An alanine wedged between two glutamates was the most distinctive residue of the site, a small nonpolar spot on a largely acidic helical surface. The target was a TfoX-like protein from Solirubrobacter, possibly a single domain of it, and the binder was a nanobody. All structures and outcomes here were computed predictions, and none was measured at the bench.

Target sequence: MAYDERVAERVRELIAVRPDVVEKRMFGGLGWMLRGNMAVGAMSTGGLLVRVEPEEVEALIREPHVGTFGREGSKPMKGFVVVEPDGLSEAEFADWVDRGCDRALSLPAK

Starting nanobody: QVQLVESGGGLVQVGGSLRLSCVVSGSIFSTRPVGWYRQAPGKRREMVADISRRGRAYYAGSVKGRFTISRDNAKKTSYLQMNNVKPEDTGVYYCRLLHRDDYWGQGTQVTVSS

Numbering runs sequentially along each chain, with no antibody scheme. Substituted residues are always the binder's, and the partners they touched are the target's. The starting design laid CDR1 and CDR2 against the target's helix around Ala91 and Asp95, while CDR3 reached Glu92 and Glu63. It served as the first running best.

Trial 1 made Pro33→Leu in CDR1 and Arg54→Leu in CDR2. The proline had rested on Ala91 and Asp95, while the arginine lay against Asp98, near Arg18, and formed a salt bridge with the target's Asp102. The variant showed far poorer predicted binding. It had no reliable pose, possibly because it both crowded the helix and gave up a charge pair.

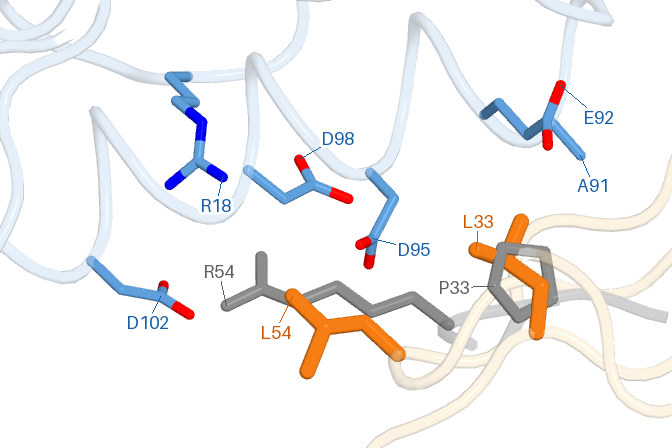
Pro33→Leu and Arg54→Leu near the target's Ala91, Asp95, Asp98 and Asp102, with old side chains gray, new ones orange and target residues blue. Only one of the repeated predictions is pictured each time, with dashes for its possible hydrogen bonds; the text follows the consensus of the predictions, so the two can differ.

Trial 2 combined Asp50→Phe and Arg53→Asn in CDR2. Asp50 had touched Ala91 and hydrogen-bonded to its backbone and to Ser89. Arg53 had paired with Asp95, close to the target's Arg99. With these applied, binding was presumably much reduced. No placement was trustworthy, and a bulky ring unable to make the aspartate's hydrogen bonds was a plausible cause.

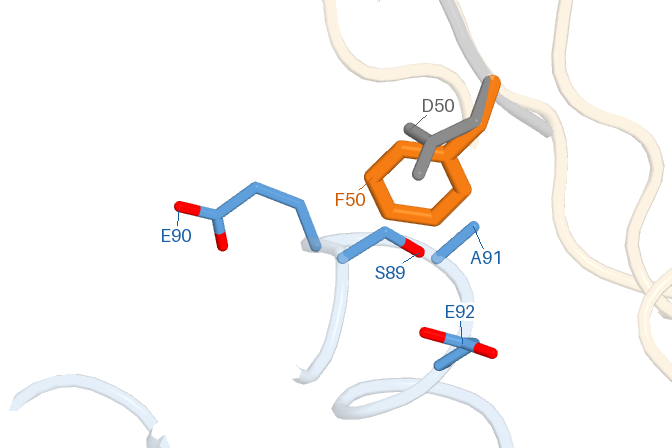
Asp50→Phe, laid onto the earlier pose, with the target's Ser89, Glu90, Ala91 and Glu92.

Trial 3 tested Arg53→Met, at the Asp95 salt bridge, with Arg100→Lys in CDR3, where the arginine had leaned on Glu63. The mutant looked like a step backward in predicted binding. Its pose was uncertain, leaving no contacts to explain the loss.

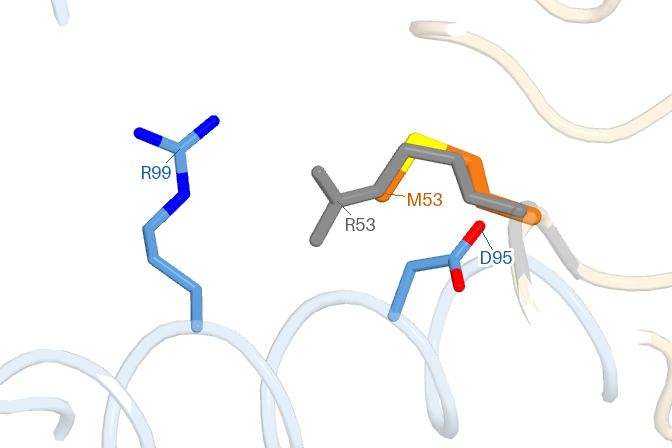
Arg53→Met beside the target's Asp95 and Arg99.

Trial 4 made Tyr58→Phe in CDR2 and Arg100→Gln. The tyrosine had covered Glu90, Ala91 and Ala94, and the arginine had touched Glu63. Binding was predicted to be better, and the variant became the running best. Phe58 kept the ring's contacts and added Leu14, while Gln100 met Glu63 and Pro64. A ring without a hydroxyl may have suited the nonpolar patch, though neither substitution was tested alone.

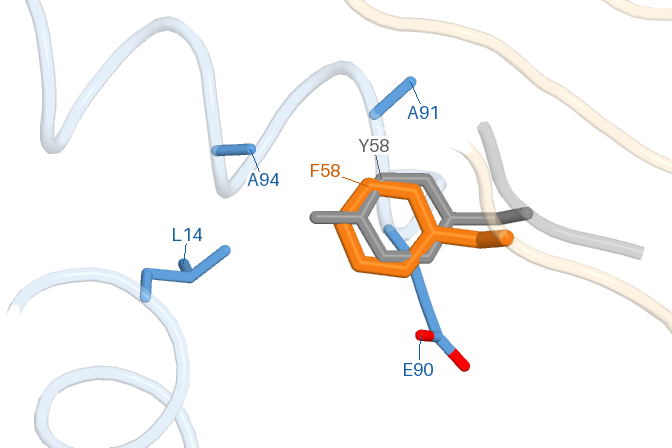
Tyr58→Phe against the target's Leu14, Glu90, Ala91 and Ala94.

Trial 5 paired Arg32→Ser in CDR1 with Arg53→Ile. Arg32 had no steady partner, whereas Arg53 held Asp95 through packing, a salt bridge and a backbone hydrogen bond. The variant showed far weaker modelled binding. It found no dependable pose. Removing two positive charges facing an acidic surface might have mattered, but the blame could not be divided.

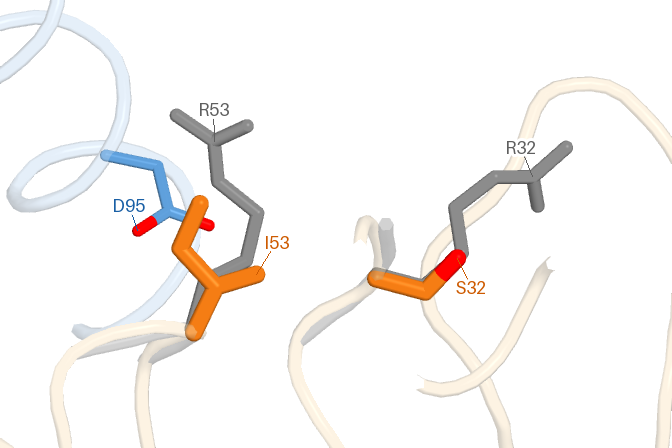
Arg53→Ile and Arg32→Ser, laid onto the earlier pose, with the target's Asp95.

Trial 6 introduced Arg53→Val and Phe58→Val, replacing the partner of Asp95 and the ring over Leu14, Glu90, Ala91 and Ala94. With both applied, expected binding fell sharply. The complex could not be placed with confidence. Valine was probably too short to cover the patch that the ring had spanned.

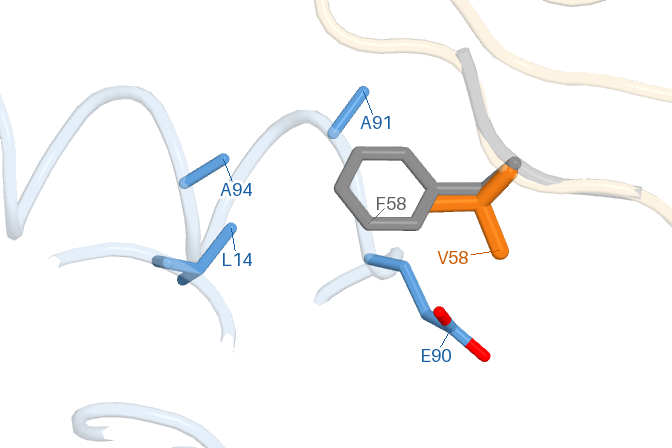
Phe58→Val, laid onto the earlier pose, with the target's Leu14, Glu90, Ala91 and Ala94.

Trial 7 made Ser52→Glu, at a CDR2 residue that sat against Ala91, and Phe58→Tyr over the Leu14 patch. This looked like a large step backward in the prediction. No convincing pose emerged. Tyrosine had been accommodated in the starting design, so suspicion fell more on the glutamate, which brought bulk and negative charge toward an acidic helix.

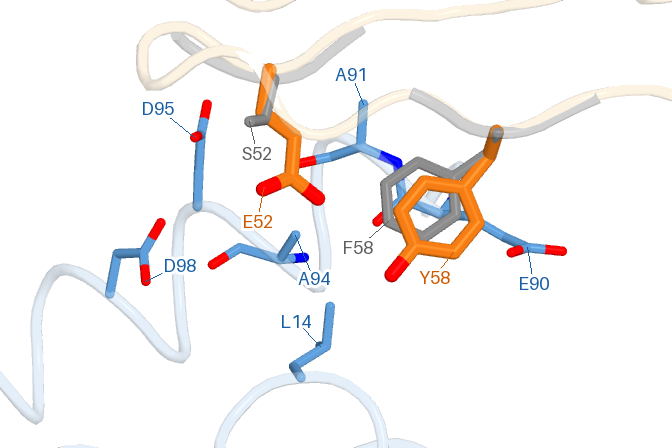
Phe58→Tyr and Ser52→Glu, laid onto the earlier pose, near the target's Leu14, Ala91, Asp95 and Asp98.

Trial 8 combined Asp50→Asn with Phe58→Tyr, altering the hydrogen-bond partner of Ser89 and Ala91 along with the ring on the Leu14 patch. Binding was likely to be far poorer. The pose was again unreliable. Asparagine resembles aspartate in size, which suggested that the carboxylate itself mattered, although the restored hydroxyl could have contributed.

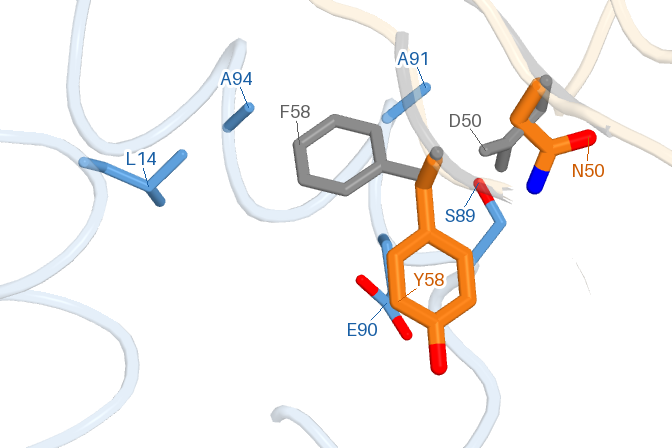
Phe58→Tyr and Asp50→Asn, laid onto the earlier pose, near the target's Leu14, Ser89, Glu90 and Ala91.

Trial 9 made His99→Arg and Asp102→Gly in the binder's CDR3. The histidine had touched Glu92 and formed a backbone hydrogen bond with it, and the aspartate had no steady partner. The variant showed better predicted binding and became the running best. The new arginine kept the backbone bond and gained a salt bridge to Glu63, despite lying near the target's own Arg99. Gly102 made no lasting contact. Both the new charge pair and the removal of an acid could have helped.

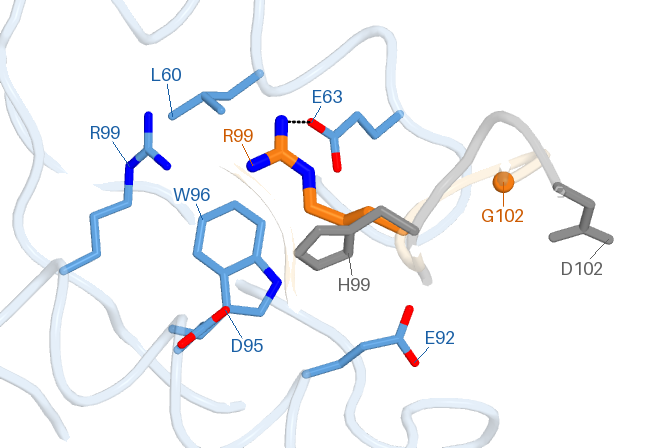
His99→Arg and Asp102→Gly near the target's Glu63, Glu92, Trp96 and Arg99.

Trial 10 tested Arg53→Phe and Phe58→Ser, at the residues contacting Asp95 and the Leu14 patch, respectively. With these applied, binding was presumably greatly reduced. The binder had no settled placement. A small polar serine would likely have left the nonpolar patch uncovered.

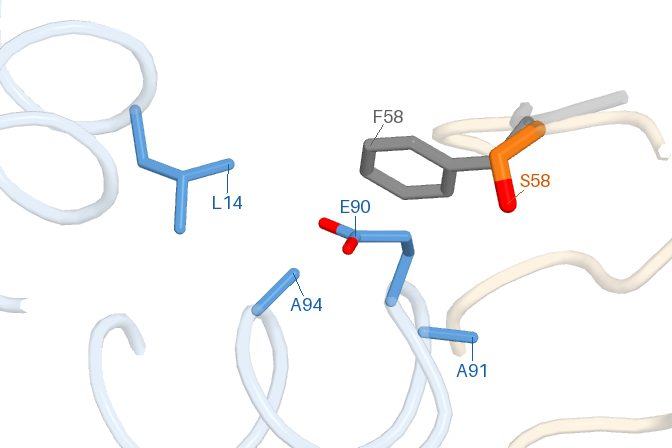
Phe58→Ser with the target's Leu14, Glu90, Ala91 and Ala94.

Trial 11 combined Arg53→Ile, at the Asp95 salt bridge, with Leu98→Pro in CDR3, where the leucine had rested on Glu92. The mutant looked like a wash in predicted binding and was not carried forward. Ile53 kept the packing and backbone hydrogen bond with Asp95, so the salt bridge appeared dispensable in this background. Pro98 still touched Glu92, but the binder's Arg99 lost its backbone bond there. A gain and a loss might have cancelled.

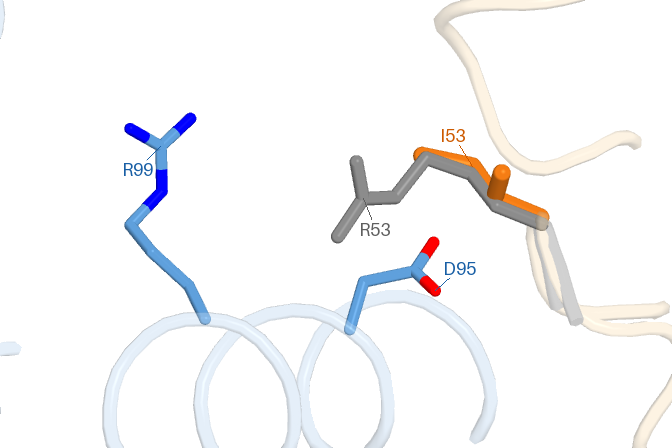
Arg53→Ile beside the target's Asp95 and Arg99.

Trial 12 made Arg54→Tyr and Arg99→Pro. Arg54 had formed salt bridges with the target's Asp98 and Asp102, while the binder's Arg99 had paired with Glu63 and bonded to Glu92. Binding was likely to be poorer. Tyr54 lay against the target's Asp95, Asp98 and Asp102 and hydrogen-bonded to the last, but Pro99 only grazed Glu92. Neutral contacts apparently did not replace the charge pairs, and proline has no backbone NH to donate.

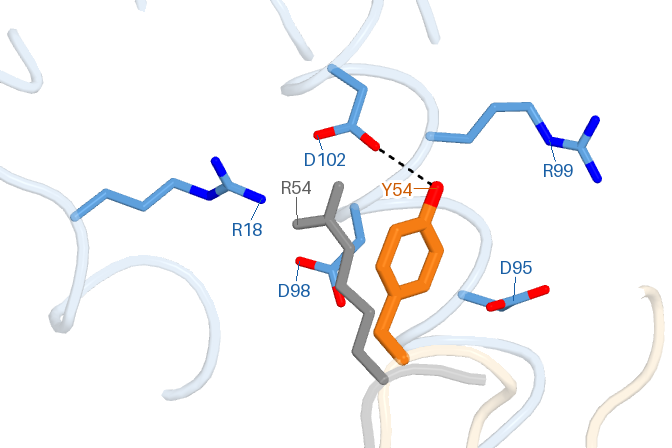
Arg54→Tyr among the target's Arg18, Asp95, Asp98 and Asp102.

Trial 13 introduced Leu98→Ile and Arg99→His, changing the binder residues that lay on Glu92 and bridged to Glu63. The variant showed poorer computed binding. Ile98 stayed on Glu92, but His99 scarcely reached Glu63 and lacked the backbone bond, and the binder's framework Met47 came away from Ser89. The shorter, mostly neutral histidine seemed a weak substitute for arginine.

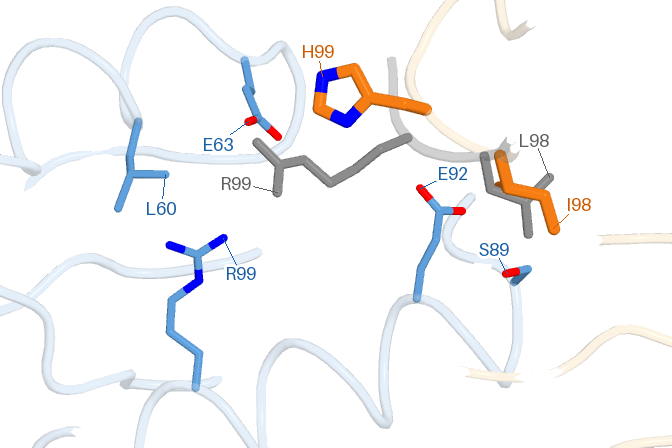
Arg99→His and Leu98→Ile near the target's Glu63, Ser89 and Glu92.

Trial 14 paired Pro33→Tyr with Arg53→Lys. The proline now sat on Ala91 and Glu92, and the arginine still held Asp95. With both applied, predicted binding dropped steeply. There was no credible pose. Since lysine preserved the charge, a large ring in the proline's small space seemed the likelier cause.

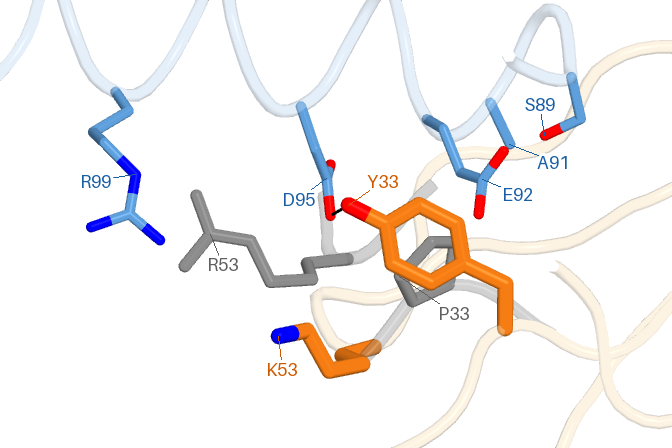
Pro33→Tyr and Arg53→Lys near the target's Ala91, Glu92, Asp95 and Arg99.

Trial 15 made Asp50→Gly and Phe58→Leu, replacing the side chain bonded to Ser89 and Ala91 and the ring beside Leu14. The mutant looked like a major step backward in modelled binding. Its placement was unresolved. Glycine offered no side-chain hydrogen bonds, and leucine may have covered the patch less well than a flat ring.

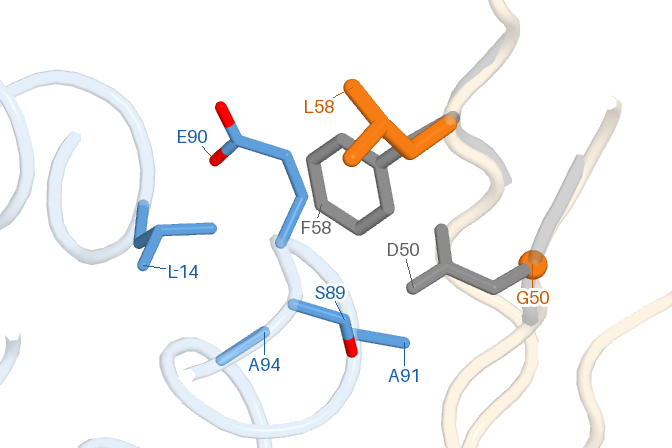
Phe58→Leu and Asp50→Gly, laid onto the earlier pose, near the target's Leu14, Ser89, Ala91 and Ala94.

Trial 16 combined Arg32→Gly, at a position without a steady partner, with Phe58→Asn over Leu14 and Ala94. Binding was likely to be far poorer. No firm pose was obtained. A polar amide probably suited the patch badly, although glycine could also have loosened CDR1.

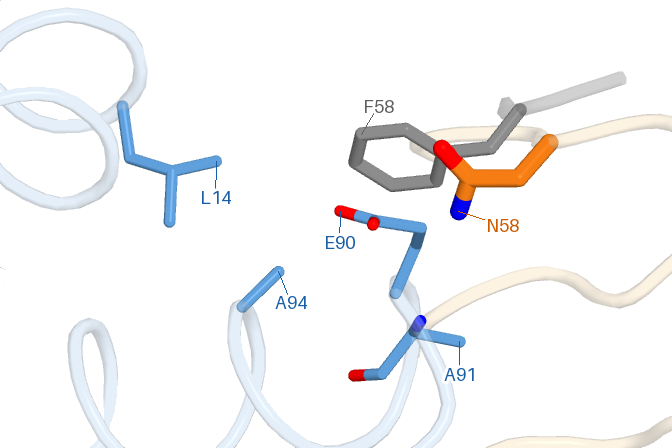
Phe58→Asn with the target's Leu14, Glu90, Ala91 and Ala94.

Trial 17 tested Arg32→Gly with Arg54→Met, removing an unpaired arginine and the one bridging the target's Asp98 and Asp102. The variant showed weaker predicted binding. Gly32 just brushed Asp95, and Met54 kept only the packing on Asp98. The binder's Met47 also left Ser89, and its Arg99 lost the backbone bond to Glu92. The missing charge pairs may have let the whole binder shift.

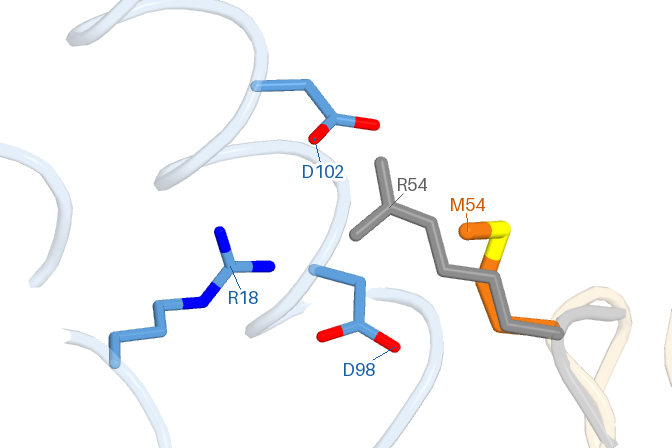
Arg54→Met near the target's Arg18, Asp98 and Asp102.

Trial 18 made Arg53→Ile and Gln100→Arg. Arg53 had held Asp95, and the glutamine had rested on Glu63. With these applied, binding was presumably enhanced, and the variant became the running best. Ile53 retained the packing and backbone bond with Asp95, while Arg100 formed a salt bridge to Glu63 alongside the binder's Arg99. That added pairing was a plausible source of the gain, though it was not isolated.

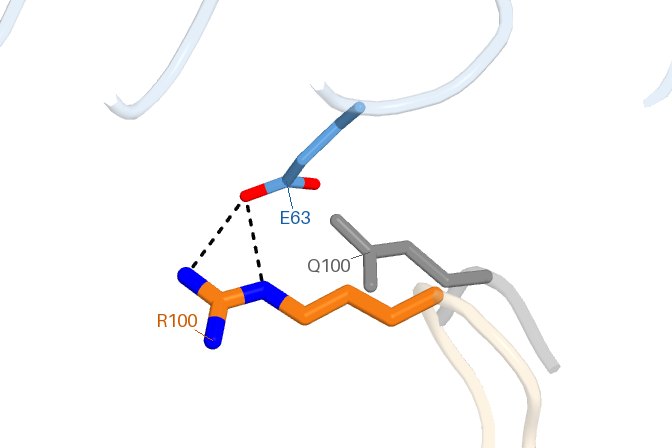
Gln100→Arg beside the target's Glu63.

This design was the best overall, with a confidently modelled interface and far better predicted binding than the start. It carried Arg53→Ile, Tyr58→Phe, His99→Arg and Asp102→Gly, with position 100 back at its original arginine.

Final nanobody: QVQLVESGGGLVQVGGSLRLSCVVSGSIFSTRPVGWYRQAPGKRREMVADISIRGRAFYAGSVKGRFTISRDNAKKTSYLQMNNVKPEDTGVYYCRLLRRDGYWGQGTQVTVSS

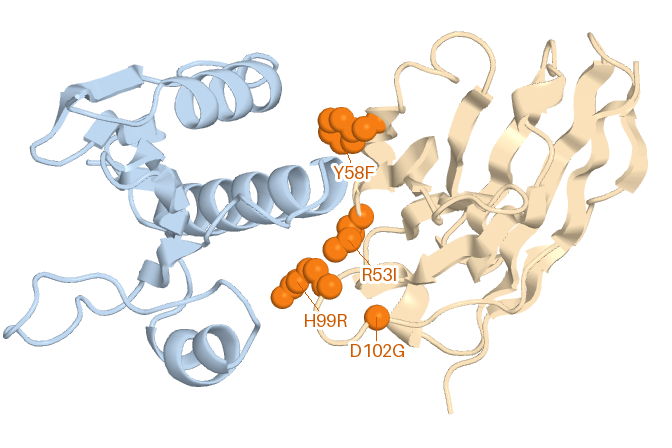
The final complex, with the target pale blue, the binder pale orange and side chains that differ from the start shown as orange spheres.

The predictions favored a binder that fitted closely around the target's Ala91 and met the surrounding acids with arginines. At the center, they favored a compact Pro33 and Ser52, an Asp50 hydrogen-bonded to Ser89 and the nearby backbone, and an aromatic residue at 58, preferably phenylalanine, over Leu14, Ala91 and Ala94. Farther out, the binder's Arg54 and Arg56 paired with the target's Asp102 and Asp98, although Arg56 was never varied. The binder's Arg99 and Arg100 paired with Glu63, and its Leu98 rested on Glu92. Position 53 could do without a charge in the later designs, where isoleucine kept the hold on Asp95.

Because substitutions always came in pairs, the cautions were inferences. The predictions argued against bulk at binder position 33, glutamate at 52, any tested replacement of Asp50, a nonaromatic residue at 58, and loss of the arginines at 32, 54 or 99.